Fitting a helical minibinder to the β-strands of a cupin domain

How does a helix grip a surface made largely of valines and isoleucines on β-strands? These short, branched side chains offer no hydrogen bonds, so a partner has to match their shape while accommodating the polar and charged groups nearby. That is the problem posed by this site on a cupin domain protein from Actinomycetota. The structures and binding effects described here are all computed, and none is measured.

Target sequence: MSTARAIVAIDDPHIRVTTWTFEQAGDSTDPHRHEYDYVVIPVTGGTFTVIDAEGDTREMTQHAASPYRGTAGTDHDVVSSSEASVVFVEVELKG

Starting binder, 88 residues: MSSSDEEIERLRERVEKLSQLPTIIAPFLDWAKQGDEMGADLLAHAYRQFVKDYGELVRDLRASGSPEARELLEEAEEIRERVKRIFQ

In silico complex, binder last:
Amino acid sequence: MSTARAIVAIDDPHIRVTTWTFEQAGDSTDPHRHEYDYVVIPVTGGTFTVIDAEGDTREMTQHAASPYRGTAGTDHDVVSSSEASVVFVEVELKG
Amino acid sequence: MSSSDEEIERLRERVEKLSQLPTIIAPFLDWAKQGDEMGADLLAHAYRQFVKDYGELVRDLRASGSPEARELLEEAEEIRERVKRIFQ
């Protein structure tokens, strides 16, 4: 298991846009807590195991080009369960 | 590491950062085409960032003149072509 690659492409007073690349199953964002509301825009699509702050897990499937929102305060670790490389874009809304 | 090596590594990092912008712009455009106002705002934001970053990077790569910078310039131009194709 290793850390997914995060590249911050835009970071200004209004938004931060990060691309996340998970090269293989088991790659993870590591545990983190979201300071801002956010939007995820899947690029490839893929499957993930999401581990919350209490250690409980759930499965999540992303579909390419199907955005979804997340809430500030979310505290989780997002782990790829896809054998192929997975990419998504994360937009943090600084308000 | 020499200051020339440090400069090339910084330029390489800027190319890598720039390379993420087509990946961002494409889904923002798709979202905007669905009529979503946030998608349209994000697209405009990302495109402005691309134009600024590309212009500054190309200027700095040309000023460097090294063989490594010439390779990076080719990469940057290829990234620009990817962005152009998104809008076709």
């Amino acid at each position: 298991m290793s850390t997914a690659r995060a590249i911050v492409a835009i970071d200004d007073p209004h938004i931060r846009v990060t691309t996340w690349t998970f090269e293989q199953a088991g790659d993870s964002t590591d545990p983190h807590r979201h300071e801002y509301d956010y939007v995820v825009i899947p690029v490839t699509g893929g499957t993930f195991t999401v581990i919350d702050a209490e250690g409980d897990t759930r499965e999540m499937t992303q579909h390419a080009a199907s955005p979804y929102r997340g809430t500030a305060g979310t505290d989780h670790d997002v782990v790829s369960s896809s054998e192929a490389s997975v990419v998504f874009v994360e937009v943090e809304l600084k308000g | 590491m020499s200051s020339s090596d440090e400069e090339i590594e910084r330029l390489r990092e800027r190319v890598e950062k720039l390379s993420q912008l087509p990946t961002i712009i494409a889904p923002f455009l798709d979202w905007a085409k669905q009529g979503d106002e946030m998608g349209a705002d994000l697209l405009a934001h990302a495109y402005r960032q691309f134009v600024k970053d590309y212009g500054e990077l190309v200027r700095d790569l040309r000023a460097s003149g090294s063989p490594e910078a010439r390779e990076l310039l080719e990469e940057a131009e290829e990234i620009r072509e990817r962005v152009k194709r998104i809008f076709q």

Each design is made from, and compared with, the best one so far, which I call the reference. All mutations are in the binder.

1. H45→F changes a helix 2 histidine that hydrogen bonds to target D12 and rests against target I15. The design ranks far lower than the start. It has no reliable placement on the target, so its contacts cannot be read. Phenylalanine keeps a ring but cannot hydrogen bond to the aspartate, which is a likely cause.

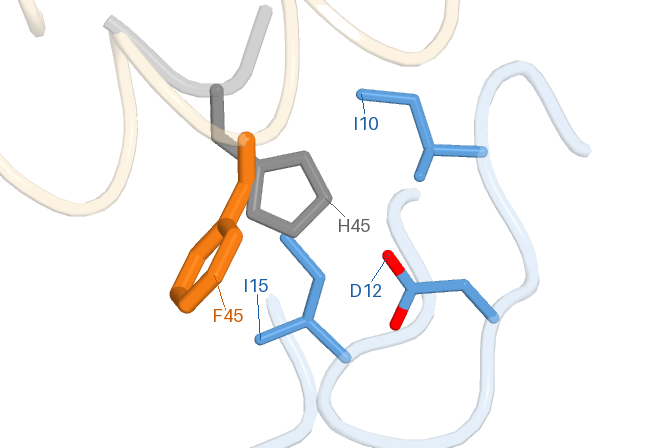
H45→F near target I10, D12 and I15, with the old side chain in gray, the new one in orange and target residues in blue. Here and below, any dashes link polar atoms that lie close in one sampled model; the text follows the consensus of the predictions, so the two can differ.

2. H45→V puts a short, branched side chain in place of the same partner of target D12 and I15. The predicted loss is large, and the binder's position is again uncertain. Valine lacks both the reach and the polar atoms of histidine, and it is also a mediocre helix former.

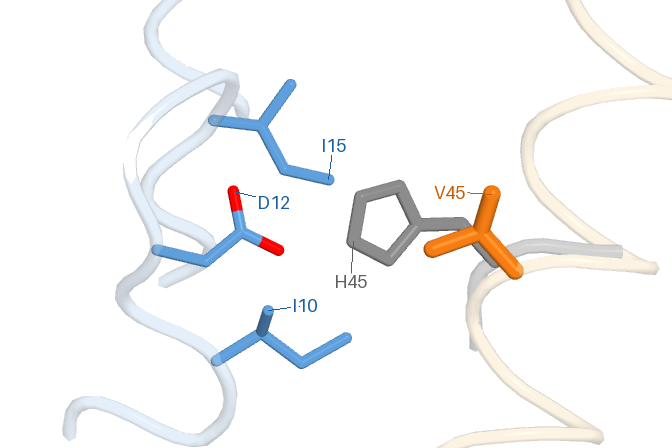
H45→V overlaid on the reference complex, with target I10, D12 and I15.

3. Q49→R replaces a helix 2 glutamine lying against target I10. By the model, this design is more likely to bind, and it becomes the reference. The arginine only grazes target I10 and D12. Elsewhere, binder Q20, P27 and F28 pick up target A9, V43 and V17 respectively, while binder E16 and K17 lose their contacts. A positive charge near the aspartate may help, though so may the altered packing.

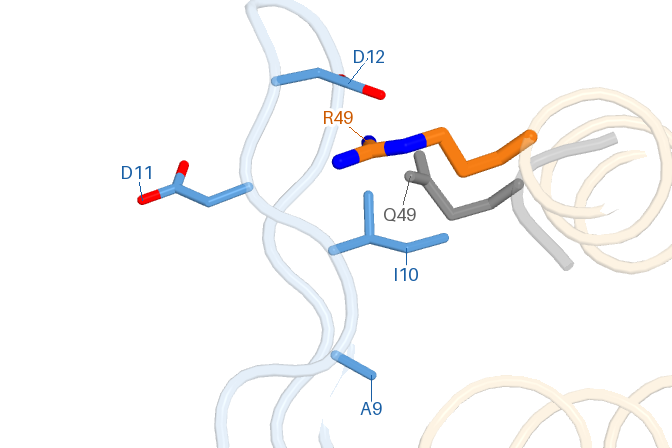
Q49→R beside target A9, I10, D11 and D12.

4. L21→I and R49→L alter a helix 1 leucine that contacts target I10 and the arginine that brushes target I10 and D12. The pair underperforms badly in silico. Binder I21 now meets target A9, binder L49 sits against target I10, and binder M38 loses target V39. Either the new branching or the missing charge could be responsible.

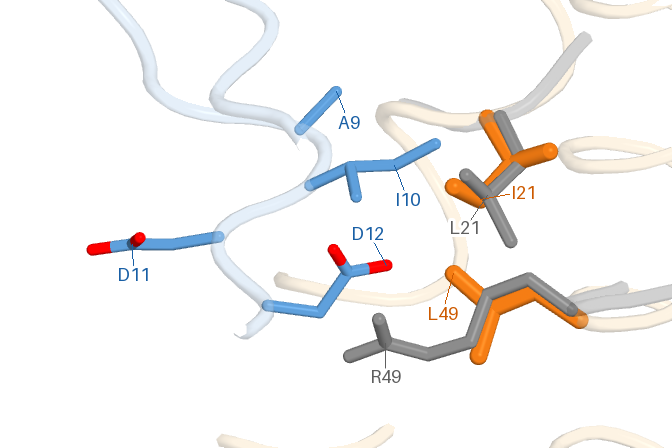
L21→I and R49→L with target A9, I10, D11 and D12.

5. L42→V and H45→E both fall on helix 2, where the leucine touches target V91 and the histidine bonds to target D12 while contacting H14 and I15. The design comes out far behind in the prediction, with no dependable binding geometry. Glutamate probably repels the aspartate, and valine may fall short of the hydrophobic surface, but the effects cannot be separated.

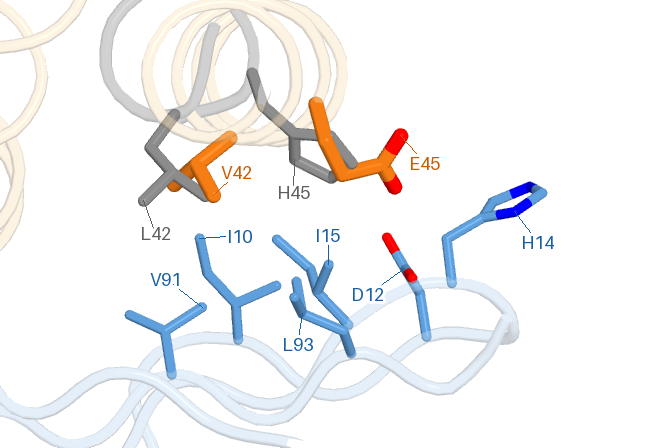
L42→V and H45→E among target D12, H14, I15, V91 and L93.

6. Q20→V removes a helix 1 amide whose side chain lies across target I7 and A9. The ranking is essentially unchanged, and the reference stays. The binder shifts, bringing the valine against target A9, V17 and V89, while binder I24 trades target A9, I10 and V89 for I41. The new hydrophobic contacts seem roughly to offset those given up.

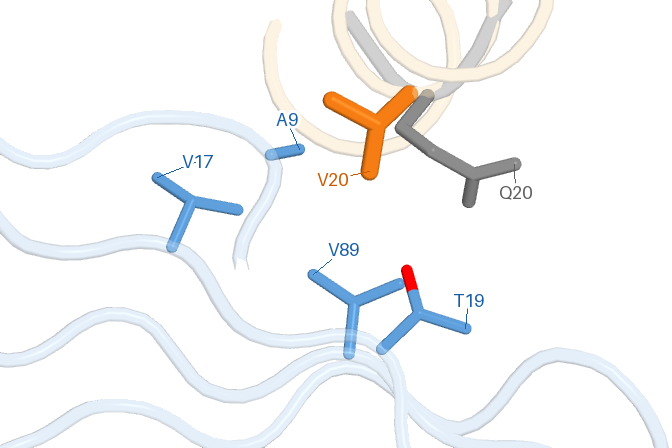
Q20→V with target A9, V17, T19 and V89, the old binder overlaid on the new placement.

7. K17→W, L42→Y and H45→Y introduce large aromatics. The lysine has no consistent partner, the leucine touches target V91, and the histidine engages target D12, H14 and I15. The model makes this design much less likely to bind and cannot place it with confidence. The combined bulk may be too much, although no single mutation can be blamed.

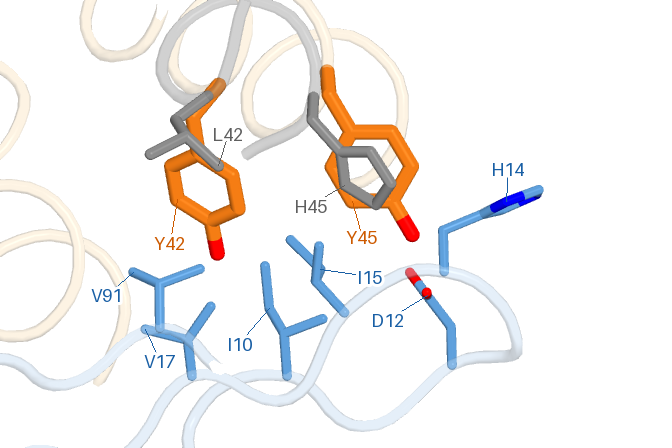
L42→Y and H45→Y overlaid on the reference complex, near target D12, I15, V17 and V91.

8. Q34→R and R49→V change a helix 1 glutamine that hydrogen bonds to the backbone of target A65, and the arginine near target I10 and D12. The design ranks about level with the reference and is not kept. Binder R34 preserves the backbone bond and adds packing there, while binder V49 contacts target I10. Arginine apparently can stand in for glutamine at this loop, though opposing effects could be cancelling.

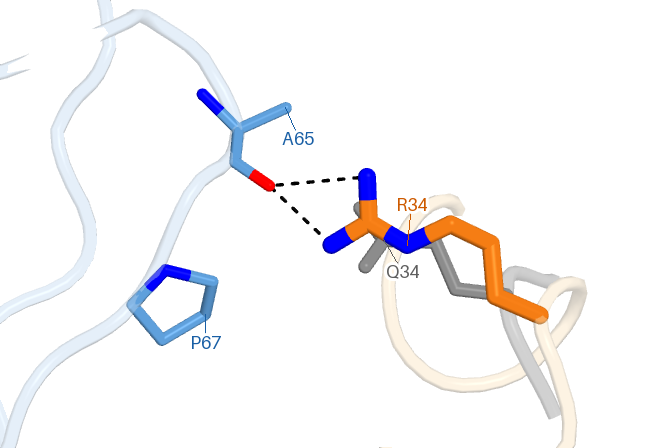
Q34→R next to target A65 and P67.

9. L21→I, this time alone, reshapes the side chain that leans on target I10. The result is a predicted loss. Isoleucine still reaches that residue, but binder I24 moves off target A9 and I10 and onto T19. Branching close to the backbone may change how the helix sits. The drop is smaller than in design 4, suggesting that R49→L adds to the damage there.

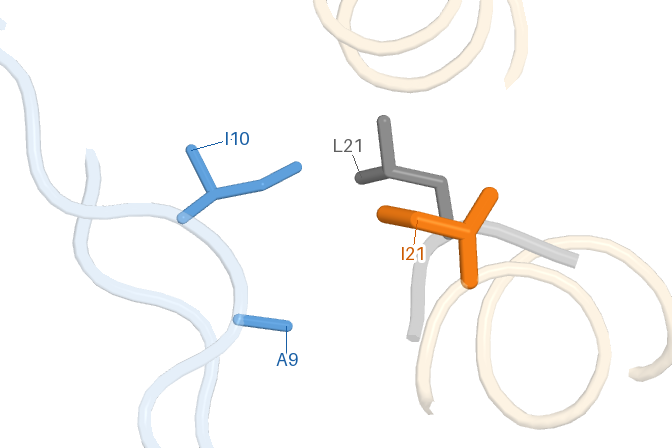
L21→I facing target A9 and I10.

10. F28→Y, L42→K and A46→G involve a helix 1 phenylalanine covering target V17, I41, V89 and V91, the leucine on target V91, and a helix 2 alanine just within reach of target I10. The design ranks much lower, and no trustworthy complex emerges. Burying a hydroxyl and a charge among hydrocarbons is probably costly, and glycine may weaken the helix.

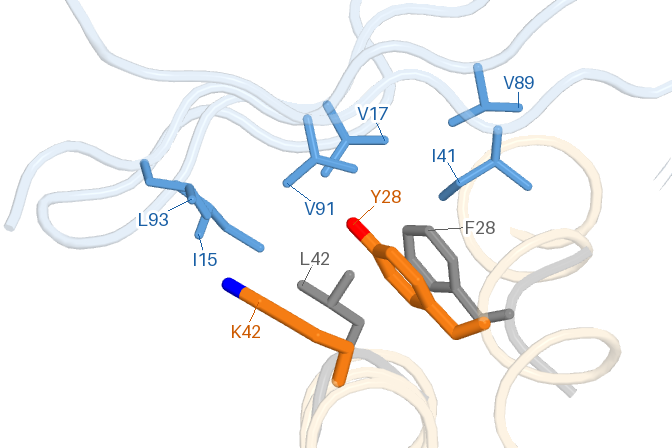
F28→Y and L42→K overlaid on the reference complex, with target V17, I41, V89 and V91.

11. K17→R and F28→M replace the lysine that lacks a steady partner and the phenylalanine over target V17, I41, V89 and V91. This design comes out ahead in the prediction, and both mutations enter the reference. Binder R17 skims target I7, V8 and A9, binder M28 contacts target I41, and binder Q20 gains a hydrogen bond to target T19. Flexible methionine may let the helix settle better despite touching less, but the credit belongs to the pair.

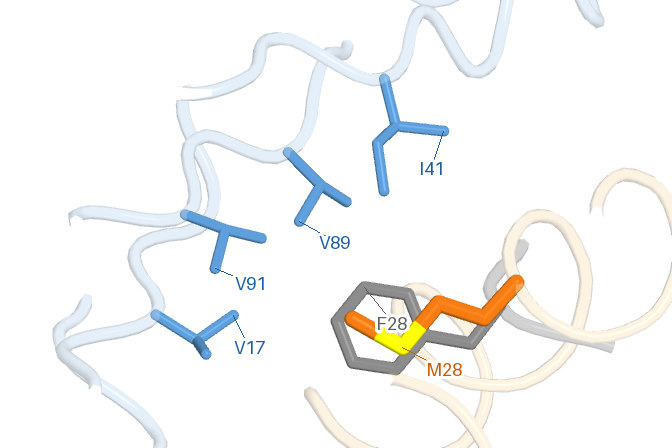
F28→M among target V17, I41, V89 and V91.

12. Q20→S and Q34→E change two hydrogen-bonding glutamines. The first spans target I7, A9 and T19 and bonds to the threonine, and the second bonds to the backbone of target A65. A large predicted loss follows. Both new residues make only glancing contact, and both bonds disappear. Serine is probably too short, and glutamate cannot donate a hydrogen bond as glutamine and arginine can.

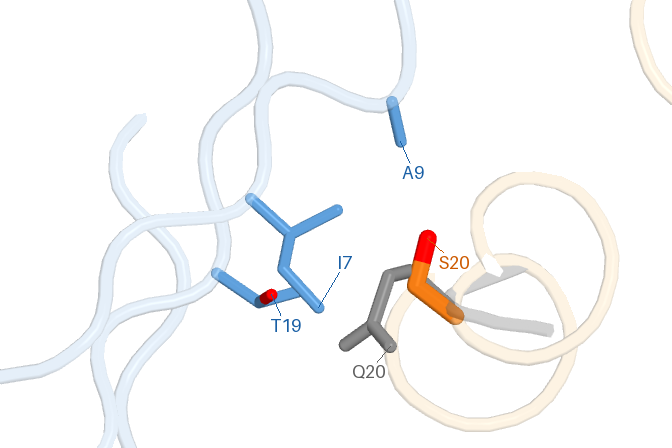
Q20→S with target I7, A9 and T19.

13. H45→Y alone replaces the histidine that bonds to target D12 and touches target H14 and I15. In silico it performs about as well as the reference, which keeps its histidine. Tyrosine also hydrogen bonds to target D12 and lies against it and I15, although binder L21 loses target I10. Compared with phenylalanine in design 1, this points to the hydrogen bond as the important feature, with the caveat that the backgrounds differ.

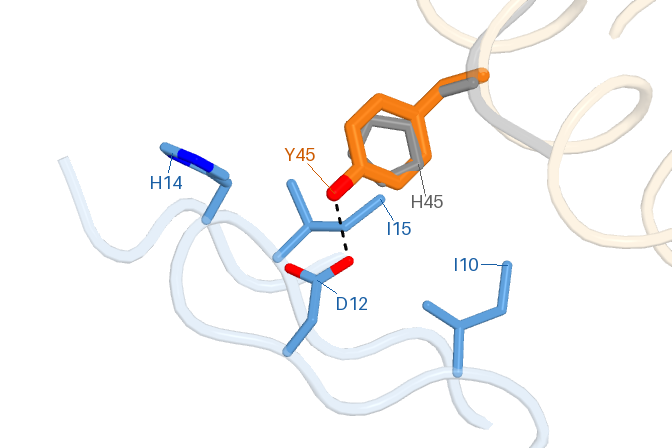
H45→Y beside target I10, D12, H14 and I15.

14. L21→P substitutes proline for the helix 1 leucine on target I10. Binding becomes far less likely, by the model, and the binder has no well-defined position. Proline lacks the backbone NH that a helix needs, so it plausibly distorts the stretch carrying much of the interface.

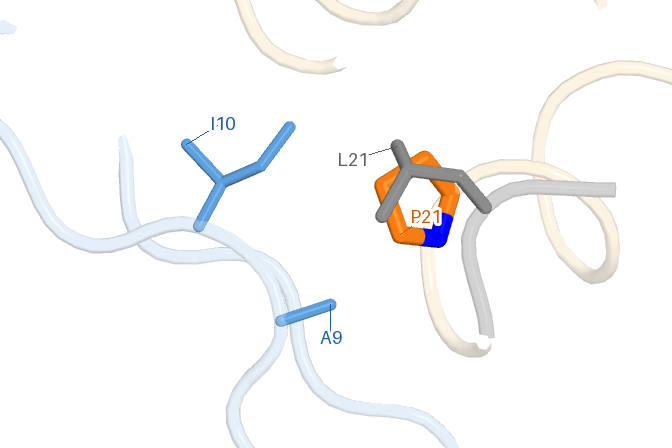
L21→P overlaid on the reference complex, with target A9 and I10.

15. R49→Q restores the starting residue where arginine now contacts target I10 and forms a salt bridge with target D12. The prediction hardly moves, and arginine stays. Glutamine keeps the isoleucine contact, binder T23 gains target V43, and binder H45 loses target H14. The salt bridge thus seems dispensable in this background, despite the gain in design 3.

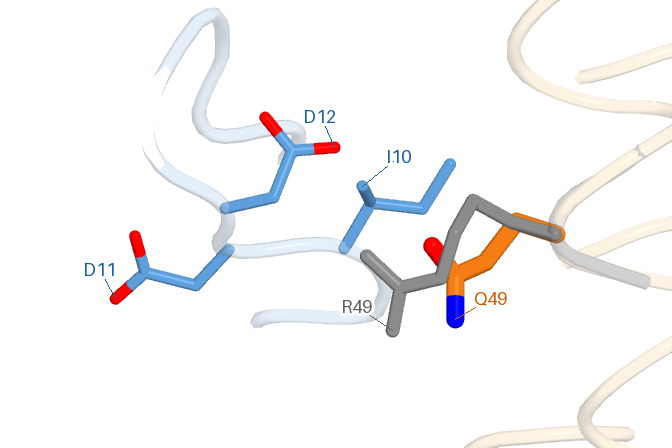
R49→Q near target I10, D11 and D12.

16. W31→K and R49→H replace a helix 1 tryptophan spread over target V39, I41 and P67, and the arginine on target I10 and D12. The design falls far behind in the prediction and cannot be positioned reliably. Since position 49 tolerates glutamine, I suspect the loss of the broad indole ring, though histidine is not tested alone.

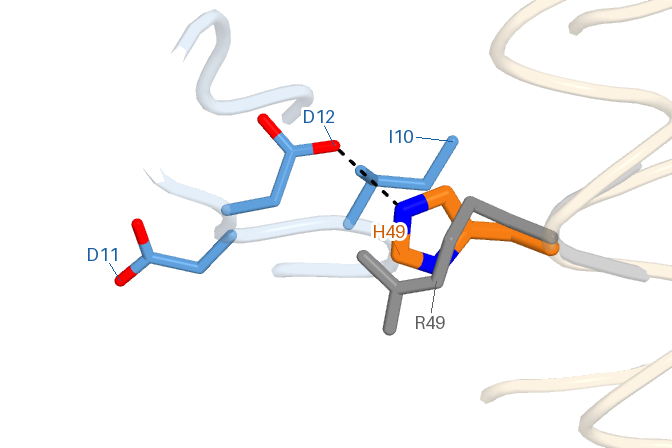
R49→H with target I10, D11 and D12.

17. L21→M, P27→A and D36→S change the leucine on target I10, a helix 1 proline on target I41, and a loop aspartate with no regular target contact. The design outperforms the reference in silico, and all three are kept. Binder M21 and A27 retain the old partners, and binder S36 still has none. Binder T23 gains target V43, while binder M28 moves from target I41 to V17. Removing proline may regularize the helix, and methionine may adapt well to the strand, but neither effect is isolated.

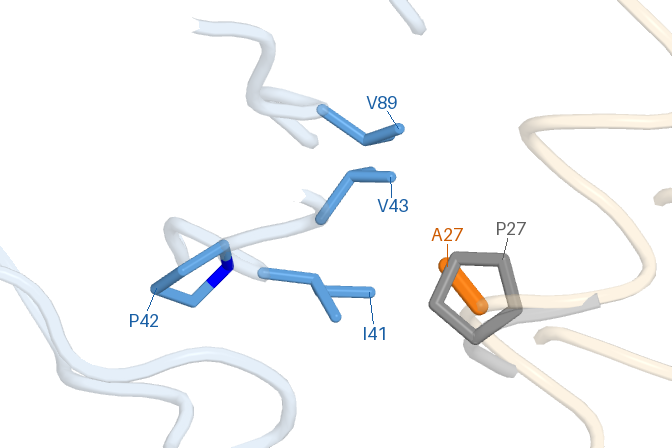
P27→A beside target I41, P42, V43 and V89.

Design 17 is the best overall. It carries K17→R, L21→M, P27→A, F28→M, D36→S and Q49→R, ranks far higher than the start, and has a confidently predicted interface.

Final binder: MSSSDEEIERLRERVERLSQMPTIIAAMLDWAKQGSEMGADLLAHAYRRFVKDYGELVRDLRASGSPEARELLEEAEEIRERVKRIFQ

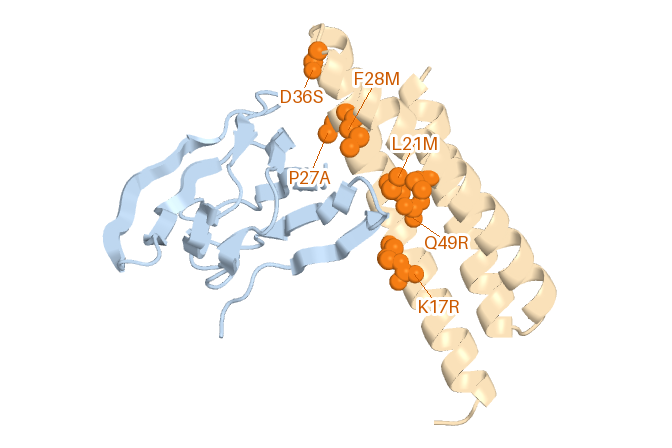
The final complex, with the target in pale blue, the binder in pale orange and side chains that differ from the start as orange spheres.

For this target, the predictions favor a hydrophobic helical face laid across the strands. Binder M21 covers target I10, binder I24 and M28 share target V17, and binder A27 meets target I41. Binder W31 supplies a broad ring over target V39, I41 and P67, and binder L42 covers target I15 and V91. The best-ranked combination has flexible nonpolar side chains at 21 and 28 and a small one at 27, although each arrives with other mutations.

Around that face, the predictions favor polar side chains long enough to reach their partners. The clearest case is binder position 45, where histidine or tyrosine can hydrogen bond to target D12. Glutamine or arginine at 34 reaches the backbone of target A65, while position 20 accepts glutamine or, with a shift, valine. Binder E16 and R49 pair with target R5 and D12 respectively, though glutamine ranks about as well at 49 in a later background.

The predictions disfavor phenylalanine or valine at 45 and proline or isoleucine at 21. On the weaker evidence of combined mutations, they also argue against an acid facing target D12, lysine at 31 or 42, and giving up the hydrogen bonds at 20 and 34 together.